The starting design is an antibody Fv, a pair of heavy and light variable domains, set against an AMP-binding enzyme C-terminal domain-containing protein from a Lachnospiraceae bacterium.

The target sequence, possibly just one domain of the protein, is: MYMIEHVYSDIERGKKLNKQIRKIYKYKPAINLFLVTFPIADKGILEIYNYNVLLQPYYRQHEEEIIIVGISSKKDEAEELIRSIVEETVRETGGLNVKEYIDSKYSVIKLPPKRKSARKRIRDITDISMKDAQ

The starting Fv is: VH: DVQLVESGGGLVQPGGSLRLSCTVSGITISVSGVTWVRQAPGKGLEYIGYISYDGSTDYADSVKGRFTISKDTSKNTVYLQMNSLRAEDTAVYYCARLSLVIIDLTLWGQGTLVTVSS VL: DIQMTQSPSTLSASVGDRVTITCQSSQNLYGDHDGSWYQQKPGKAPKLLIYWDEYLQSGVPSRFSGSGSGTEFTLTISSLQPDDFATYYCAGRLDENRITFGQGTKLEIK

In silico complex, binder last:
């Protein structure tokens, strides 16, 4: 999955938004979390996904296609984000090419793949060190 | 591709002023934060200050009141205005992009040398 | 104010060695374990290696790893390569804006 550097959100910037971003990075389930993405399955301008649905195996096969543009606490707020992004695009470019506008304004960050827990990783390192001592 | 290029470094006398520029390409600074970091010869990295995407600023205590960070979004450029310069301000000055997602300095310029000497 | 205390100050090692650099923050960091690691080669700008204690920045070789617990953070290179000869800085923050660097560790290859 990818995310633009400055996601659109109804969630207050700072600790609240950062907490949700970290959940997405860690692939942790979240209640009332909706993602606004560039189209994956349809020819629309932007799409809305429940975050937990994107954790399913089918959508993980398409991870490289998912580009997160917005993060919302509710589906209707996500719809408001889409409207706001489209209005911004028209205001700033005079056109409806949202993808081109967003690509010109933001860079993207690749989210890391799902990984072993920090606790298990520390244990694995310790086991190697004990073997080397023997 | 996103790039940052510092300019405006040089030799200046104590008590003098100098303005550094950080020109950003590949992204607009209206949605990105920029951090200034300096490194004195043979020394470590020192945080100087930050300008947020919304124009809010923060400064290290060592430069507060003497240095000012500003931006010109039409030129996609961030400025570091340095006043009342001292010998201890001699350093390579880097501008770096703060990622608003991971909240770390993901891209750095190559630096510009400022020498404060009589 | 936060202090980032890094050790050792200088480390000499051979190609293929496993090396560990440690960093201690004077208090809990922003975002609970939000320590990072930077690499700087002579005459070059620093580059980010590790963020959020343990995540590798894009393009960083997998021989680099990080961990954090409380106020202690570690950088490990599992098998030292010639390209890893550099100075390493840990960094931490108490908010989204200000960053504090450790004093650095110079890694010298024998």
């Amino acid at each position: 999955m990818y995310m633009i550097e400055h996601v659109y959100s109804d969630i207050e910037r700072g600790k609240k938004l950062n907490k949700q971003i970290r959940k997405i990075y860690k692939y942790k389930p979240a209640i009332n979390l909706f993602l606004v993405t560039f189209p994956i399955a349809d020819k629309g301008i932007l799409e809305i996904y429940n975050y937990n649905v994107l954790l399913q195996p089918y959508y993980r096969q398409h991870e490289e296609e998912i580009i997160i543009v917005g993060i919302s606490s509710k589906k209707d707020e996500a719809e408001e984000l889409i409207r706001s992004i489209v209005e911004e695009t028209v205001r700033e470019t005079g056109g409806l090419n949202v993808k081109e506008y967003i690509d010109s304004k933001y860079s993207v960050i690749k989210l890391p793949p799902k990984r072993k827990s920090a606790r298990k990783r520390i244990r694995d390192i310790t086991d190697i060190s004990m073997k080397d001592a023997q | 591709d996103v790039q940052l290029v510092e300019s405006g470094g040089g030799l200046v006398q104590p008590g003098g002023s100098l303005r550094l520029s950080c020109t950003v390409s590949g992204i607009t600074i209206s949605v990105s934060g920029v951090t200034w970091v300096r490194q004195a010869p043979g020394k470590g990295l020192e945080y100087i200050g930050y300008i947020s995407y919304d124009g809010s600023t923060d400064y290290a205590d060592s430069v507060k009141g003497r240095f000012t960070i500003s931006k010109d979004t039409s030129k996609n450029t961030v400025y570091l205005q340095m006043n009342s310069l001292r010998a201890e301000d001699t350093a390579v000055y880097y501008c770096a992009r703060l990622s608003l997602v991971i909240i770390d300095l993901t891209l750095w310029g190559q630096g510009t040398l400022v020498t404060v000497s009589s | 104010d936060i202090q980032m205390t890094q050790s050792p100050s200088t480390l000499s090692a051979s190609v293929g060695d496993r090396v560990t650099i440690t960093c201690q923050s004077s208090q809990n960091l922003y975002g609970d374990h939000d320590g990072s690691w930077y690499q700087q080669k002579p005459g070059k700008a620093p580059k980010l290696l590790i963020y959020w204690d343990e995540y590798l920045q894009s393009g960083v070789p997998s021989r680099f790893s990080g961990s954090g617990s409380g106020t202690e953070f570690t950088l490990t290179i599992s098998s030292l390569q010639p390209d890893d000869f550099a100075t390493y800085y840990c960094a931490g923050r108490l908010d989204e804006n200000r960053i504090t660097f450790g004093q650095g560790t110079k890694l010298e290859i024998k």

Nothing here has been tested at the bench: the structures and all effects on binding are computed. Antibody residues carry H: or L: for the heavy or light chain, while target residues have no prefix. Numbering runs sequentially along each chain and follows no antibody scheme.

The light chain lies along a target helix bearing Lys15, Asn18, Arg22, Tyr25 and Lys26, and its CDR-L2 also reaches the loop residues Pro112 and Arg115. CDR-H3 spans from that helix to Glu5 and His6 in a loop and to Met3 and Ile109 on strands. CDR-H1 and CDR-H2 meet the target around His6. Each mutant is made from, and compared with, the best design so far, called the template.

What happens when L:G31F puts an aromatic ring into CDR-L1? The predicted effect is positive. L:Gly31 only grazes Arg22, whereas L:Phe31 rests against Lys15, Asn18, Lys19 and Arg22. Lysine and arginine have long hydrocarbon stems beneath their charged tips, and these probably make a good bed for the ring. New backbone hydrogen bonds also join L:Tyr30 to Lys15 and L:Asp32 to Arg22. This mutant becomes the template.

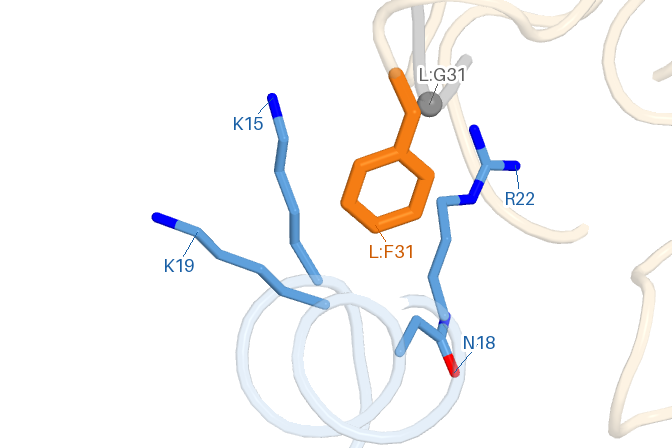
L:G31F beside Lys15, Asn18, Lys19 and Arg22, with the old residue in gray, the new one in orange and target residues in blue. Only one of the repeated predictions is pictured each time, with dashes for its possible hydrogen bonds; the discussion ignores those that don't recur across predictions.

How does the design respond to L:H33W in CDR-L1 together with L:Y51F in the framework? The pair is predicted to be neutral. The backbone hydrogen bond from L:His33 to Arg22 gives way to tryptophan packing against Arg22 and Lys26, perhaps an even trade. L:Phe51 touches Tyr25 just as the tyrosine does, without needing a hydroxyl. Neither mutation is kept.

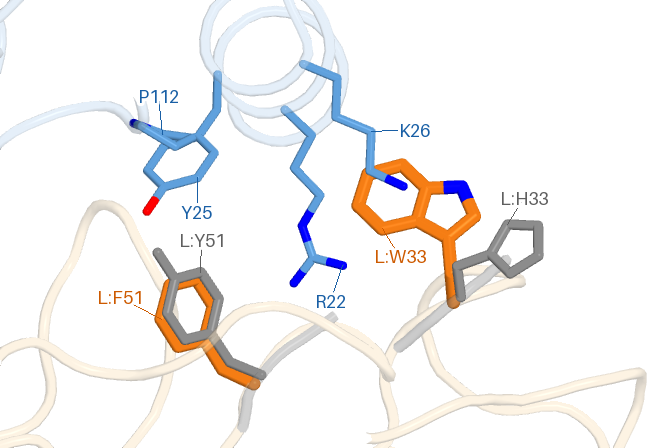
L:H33W and L:Y51F with Arg22, Tyr25, Lys26 and Pro112.

What comes of combining L:E54Y in CDR-L2 with L:E96T in CDR-L3? This is expected to hurt badly, and the mutant cannot be placed reliably on the target. In the template, L:Glu96 hydrogen-bonds to Asn18, which a shorter threonine may not reach. L:Glu54 has no consistent partner there, although it pairs with Arg115 in the starting design. Removing two negative charges near a basic surface could also matter, but neither mutation can be singled out. Both are dropped.

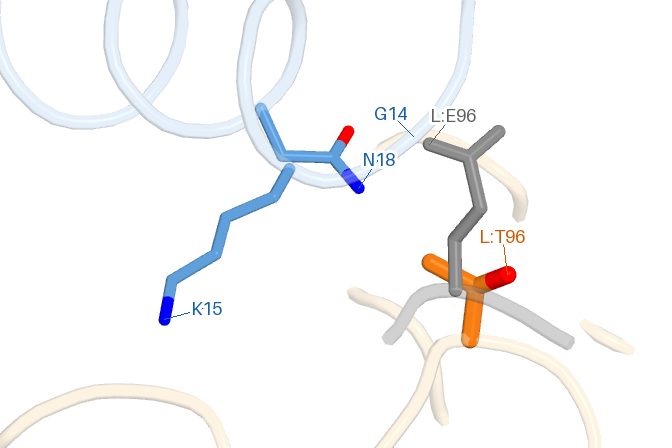
L:E96T near Gly14, Lys15 and Asn18.

What if L:F31L exchanges the CDR-L1 ring for a branched aliphatic side chain? Little change is predicted. Leucine covers the same Lys15, Asn18, Lys19 and Arg22, suggesting that this spot rewards nonpolar bulk without requiring aromaticity. Elsewhere, H:Ser99 loses its hydrogen bond to Glu5. The template keeps its phenylalanine.

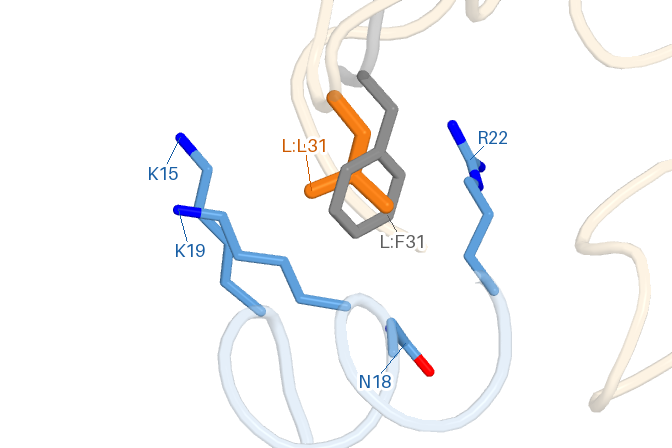
L:F31L against Lys15, Asn18, Lys19 and Arg22.

Does the extra carbon of H:V31I, in CDR-H1, make a difference? It too is predicted to be neutral. Isoleucine sits against Lys105 and Tyr106 as valine does and finds no new partner. Glu5 loses its hydrogen bonds from H:Ser99 and the H:Leu100 backbone, with no evident net cost. Valine stays.

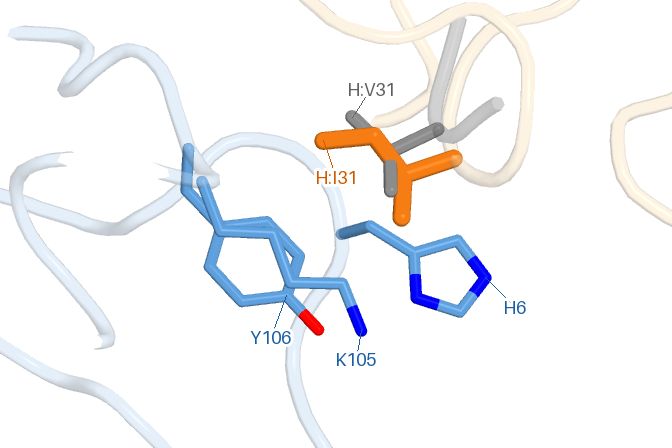
H:V31I with His6, Lys105 and Tyr106.

How does L:Y30P, a proline in CDR-L1, fare? It is computed to be highly unfavorable, leaving no trustworthy model of the complex. L:Tyr30 lies against Lys15, hydrogen-bonds to it through both backbone and side chain, and also bonds to Asn18. Proline lacks the ring's reach, the hydroxyl and the backbone NH, and it may reshape the loop. The mutant is discarded.

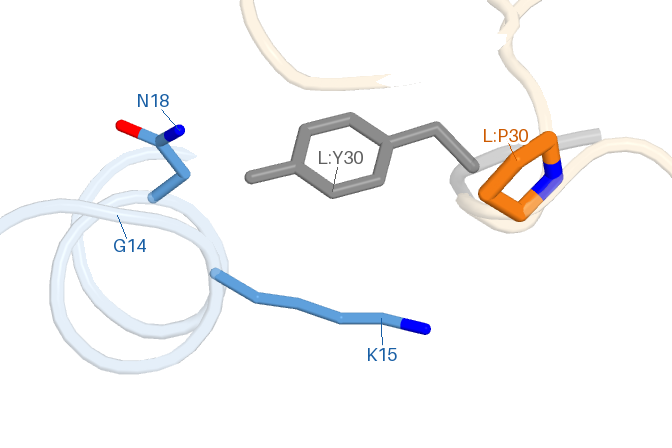
L:Y30P overlaid on the template's pose, near Gly14, Lys15 and Asn18.

What follows from H:Y53G in CDR-H2 plus L:W52L in CDR-L2? The predicted effect is strongly negative, and the binding mode becomes uncertain. In the template, H:Tyr53 leans on His6 and Arg13, while L:Trp52 spreads across Arg22, Tyr25 and Lys26. Glycine and leucine probably cannot replace those broad rings, though the share of each in the loss is unknown. The template is unchanged.

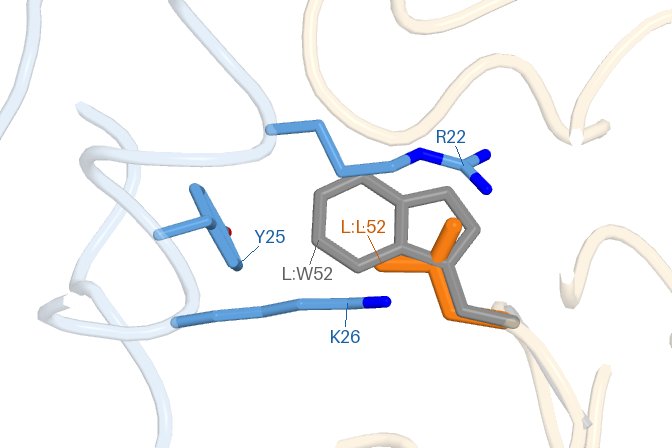
L:W52L overlaid on the template's pose, with Arg22, Tyr25 and Lys26.

And if H:S99H in CDR-H3 comes with L:F31W in CDR-L1? Together they are predicted to be severely deleterious, with no dependable placement on the target. H:Ser99 hydrogen-bonds to Glu5, but earlier mutants lose that bond with little consequence, so crowding is a likelier explanation. Histidine may be too large for the serine's place, or tryptophan for the phenylalanine's site among Lys15, Asn18, Lys19 and Arg22. Neither is adopted.

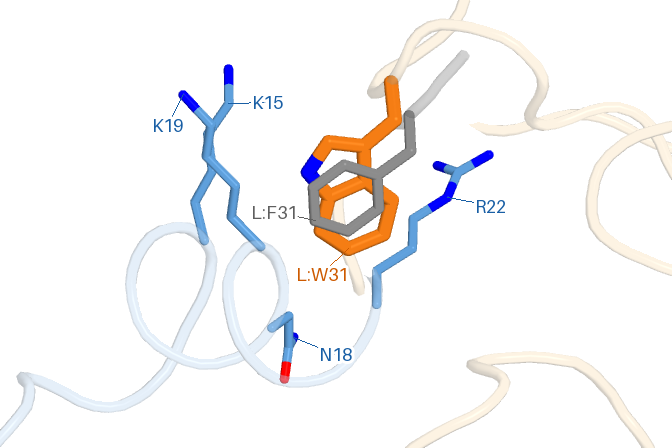
L:F31W beside Lys15, Asn18, Lys19 and Arg22.

What does L:Y55S do in CDR-L2? This single mutation is expected to hurt greatly, and the model no longer settles on a convincing complex. L:Tyr55 lies against Lys26 and Pro112, linking the target's helix and a loop. Serine keeps a hydroxyl but loses the ring, so the ring's surface and reach appear to be what count. Tyrosine is retained.

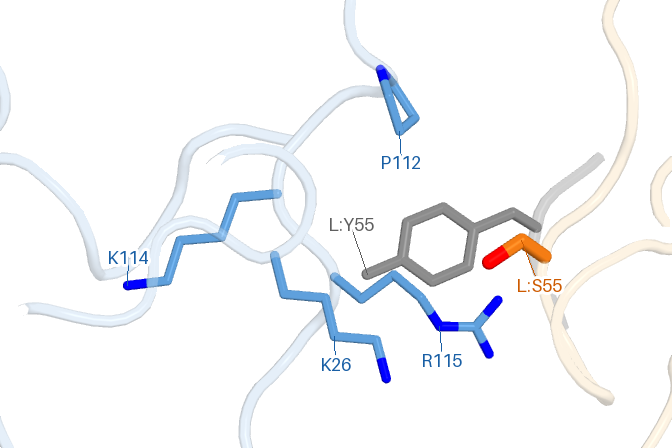
L:Y55S with Lys26, Pro112, Lys114 and Arg115.

Next, what is the effect of an acid in CDR-L1, through L:Y30D? It is computed to be very unfavorable, again without a credible bound arrangement. Aspartate could in principle pair with Lys15, but it is too short to reproduce the tyrosine's packing there and probably its hydrogen bonding to Asn18. Since proline fares as poorly, the missing tyrosine side chain is the simplest shared explanation. The template stands.

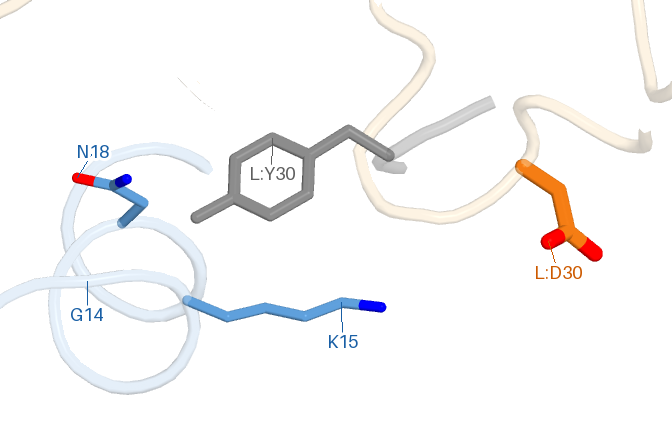
L:Y30D overlaid on the template's pose, near Gly14, Lys15 and Asn18.

What happens when H:R97V removes a charge at the base of CDR-H3? The predicted effect is negligible. H:Arg97 touches Glu5, forms a salt bridge with it and hydrogen-bonds to Ser107, while valine makes no lasting contact. The contacts alone do not explain the tie; possibly the arginine's bonds only repay the cost of shedding water. The mutation is not carried forward.

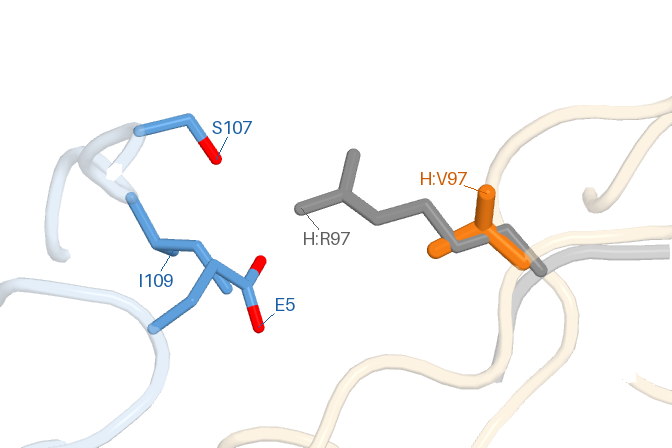
H:R97V near Glu5, Ser107 and Ile109.

How about H:R97Y in CDR-H3 alongside L:H33D in CDR-L1? The pair is predicted to be strongly beneficial. H:Tyr97 stays against Glu5 while giving up the salt bridge and the Ser107 bond, which the valine mutant suggests are dispensable. Where L:His33 offers a backbone hydrogen bond to Arg22, L:Asp33 forms salt bridges with Arg22 and Lys26, a natural match for this basic helix. H:Val101 also gains contact with Ile21, and L:Asp32 loses its backbone bond to Arg22. The credit cannot be divided between the mutations, and both enter the template.

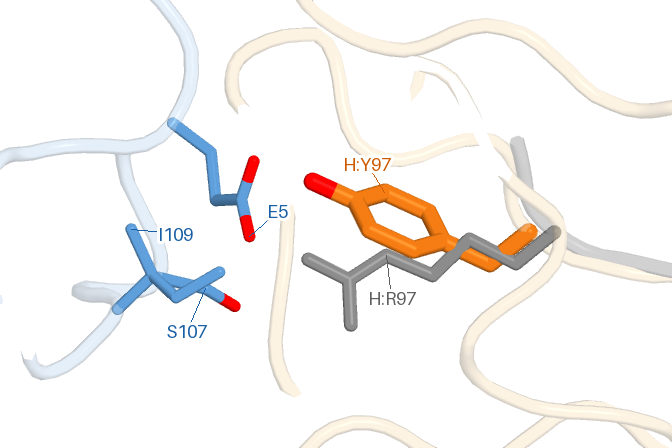
H:R97Y near Glu5, Ser107 and Ile109.

Where do H:Y53E in CDR-H2 and H:V101M in CDR-H3 take the design? Their predicted effect is negative. H:Glu53 still touches His6 and adds a hydrogen bond to it, but loses the tyrosine's contact with Arg13. H:Met101 keeps Met3, Tyr25 and Ile109 while losing Glu5 and Ile21, and the hydrogen bonds from H:Ser99 and H:Leu100 to Glu5 disappear. The longer side chain may shift CDR-H3, or the missing ring may be responsible. Both mutations are set aside.

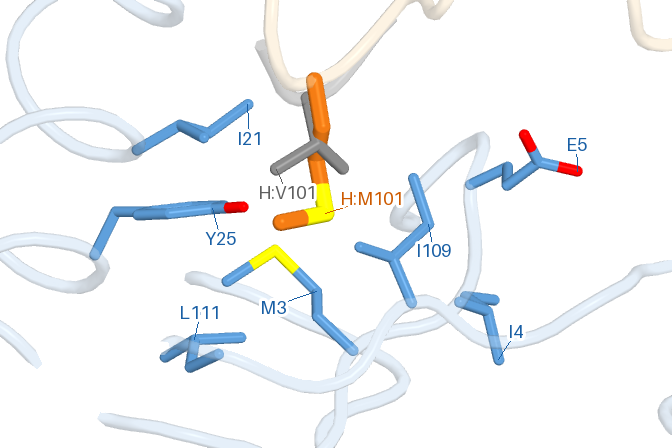
H:V101M among Met3, Ile4, Glu5, Ile21, Tyr25, Ile109 and Leu111.

What results when H:I103Q makes a CDR-H3 position polar? It is expected to help. Isoleucine merely rests against Asn18. Glutamine touches both Asn18 and Arg22, and hydrogen-bonds to the Asn18 backbone and to Arg22. An amide can donate and accept hydrogen bonds, which seems to suit this polar spot enough to outweigh losing the H:Val101 contact with Ile21 and the L:Tyr30 bond to Asn18. The mutation is kept.

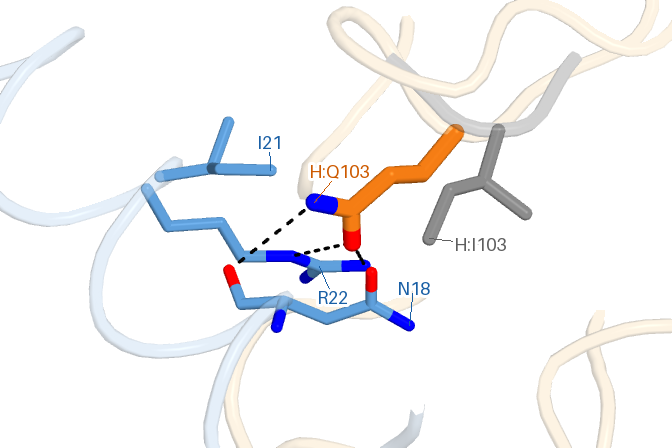
H:I103Q with Asn18, Ile21 and Arg22.

This mutant is the best design overall, carrying L:G31F, L:H33D, H:R97Y and H:I103Q. It is predicted to bind far better than the starting Fv, with a confidently modelled interface in which H:Tyr97 also hydrogen-bonds to Glu5.

Its sequence is: VH: DVQLVESGGGLVQPGGSLRLSCTVSGITISVSGVTWVRQAPGKGLEYIGYISYDGSTDYADSVKGRFTISKDTSKNTVYLQMNSLRAEDTAVYYCAYLSLVIQDLTLWGQGTLVTVSS VL: DIQMTQSPSTLSASVGDRVTITCQSSQNLYFDDDGSWYQQKPGKAPKLLIYWDEYLQSGVPSRFSGSGSGTEFTLTISSLQPDDFATYYCAGRLDENRITFGQGTKLEIK

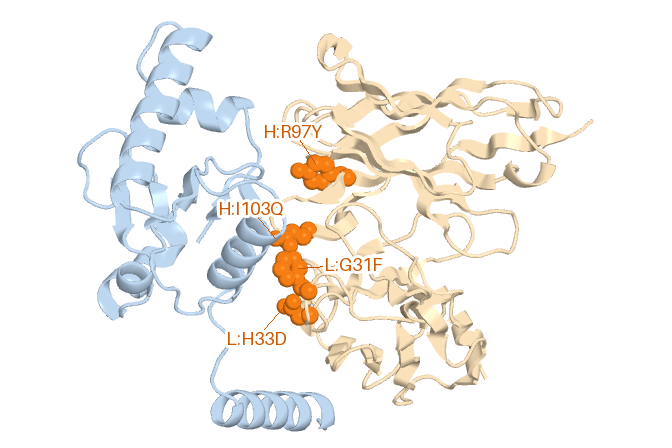
The final complex, with the target in pale blue, the antibody in pale orange and side chains that differ from the start as orange spheres.

For this target, the predictions favor covering the helix from Lys15 to Lys26 with a mix of broad side chains and polar partners. That means tyrosine at L:30 and L:55, phenylalanine or leucine at L:31, and glutamine at H:103. Arg22 and Lys26 are met by aspartate at L:33, favored in combination with tyrosine at H:97, and L:Asp34 also pairs with Arg22. Around Met3, Glu5 and His6, the favored design retains a small H:Ser99, a compact H:Val101 and an aromatic H:Tyr53, with no need for a salt bridge to Glu5. These three, like L:Trp52, L:Glu54 and L:Glu96, are changed only in pairs, so their individual importance is uncertain. The predictions argue most clearly against replacing the tyrosines at L:30 and L:55 with short side chains, even an acid that faces a lysine.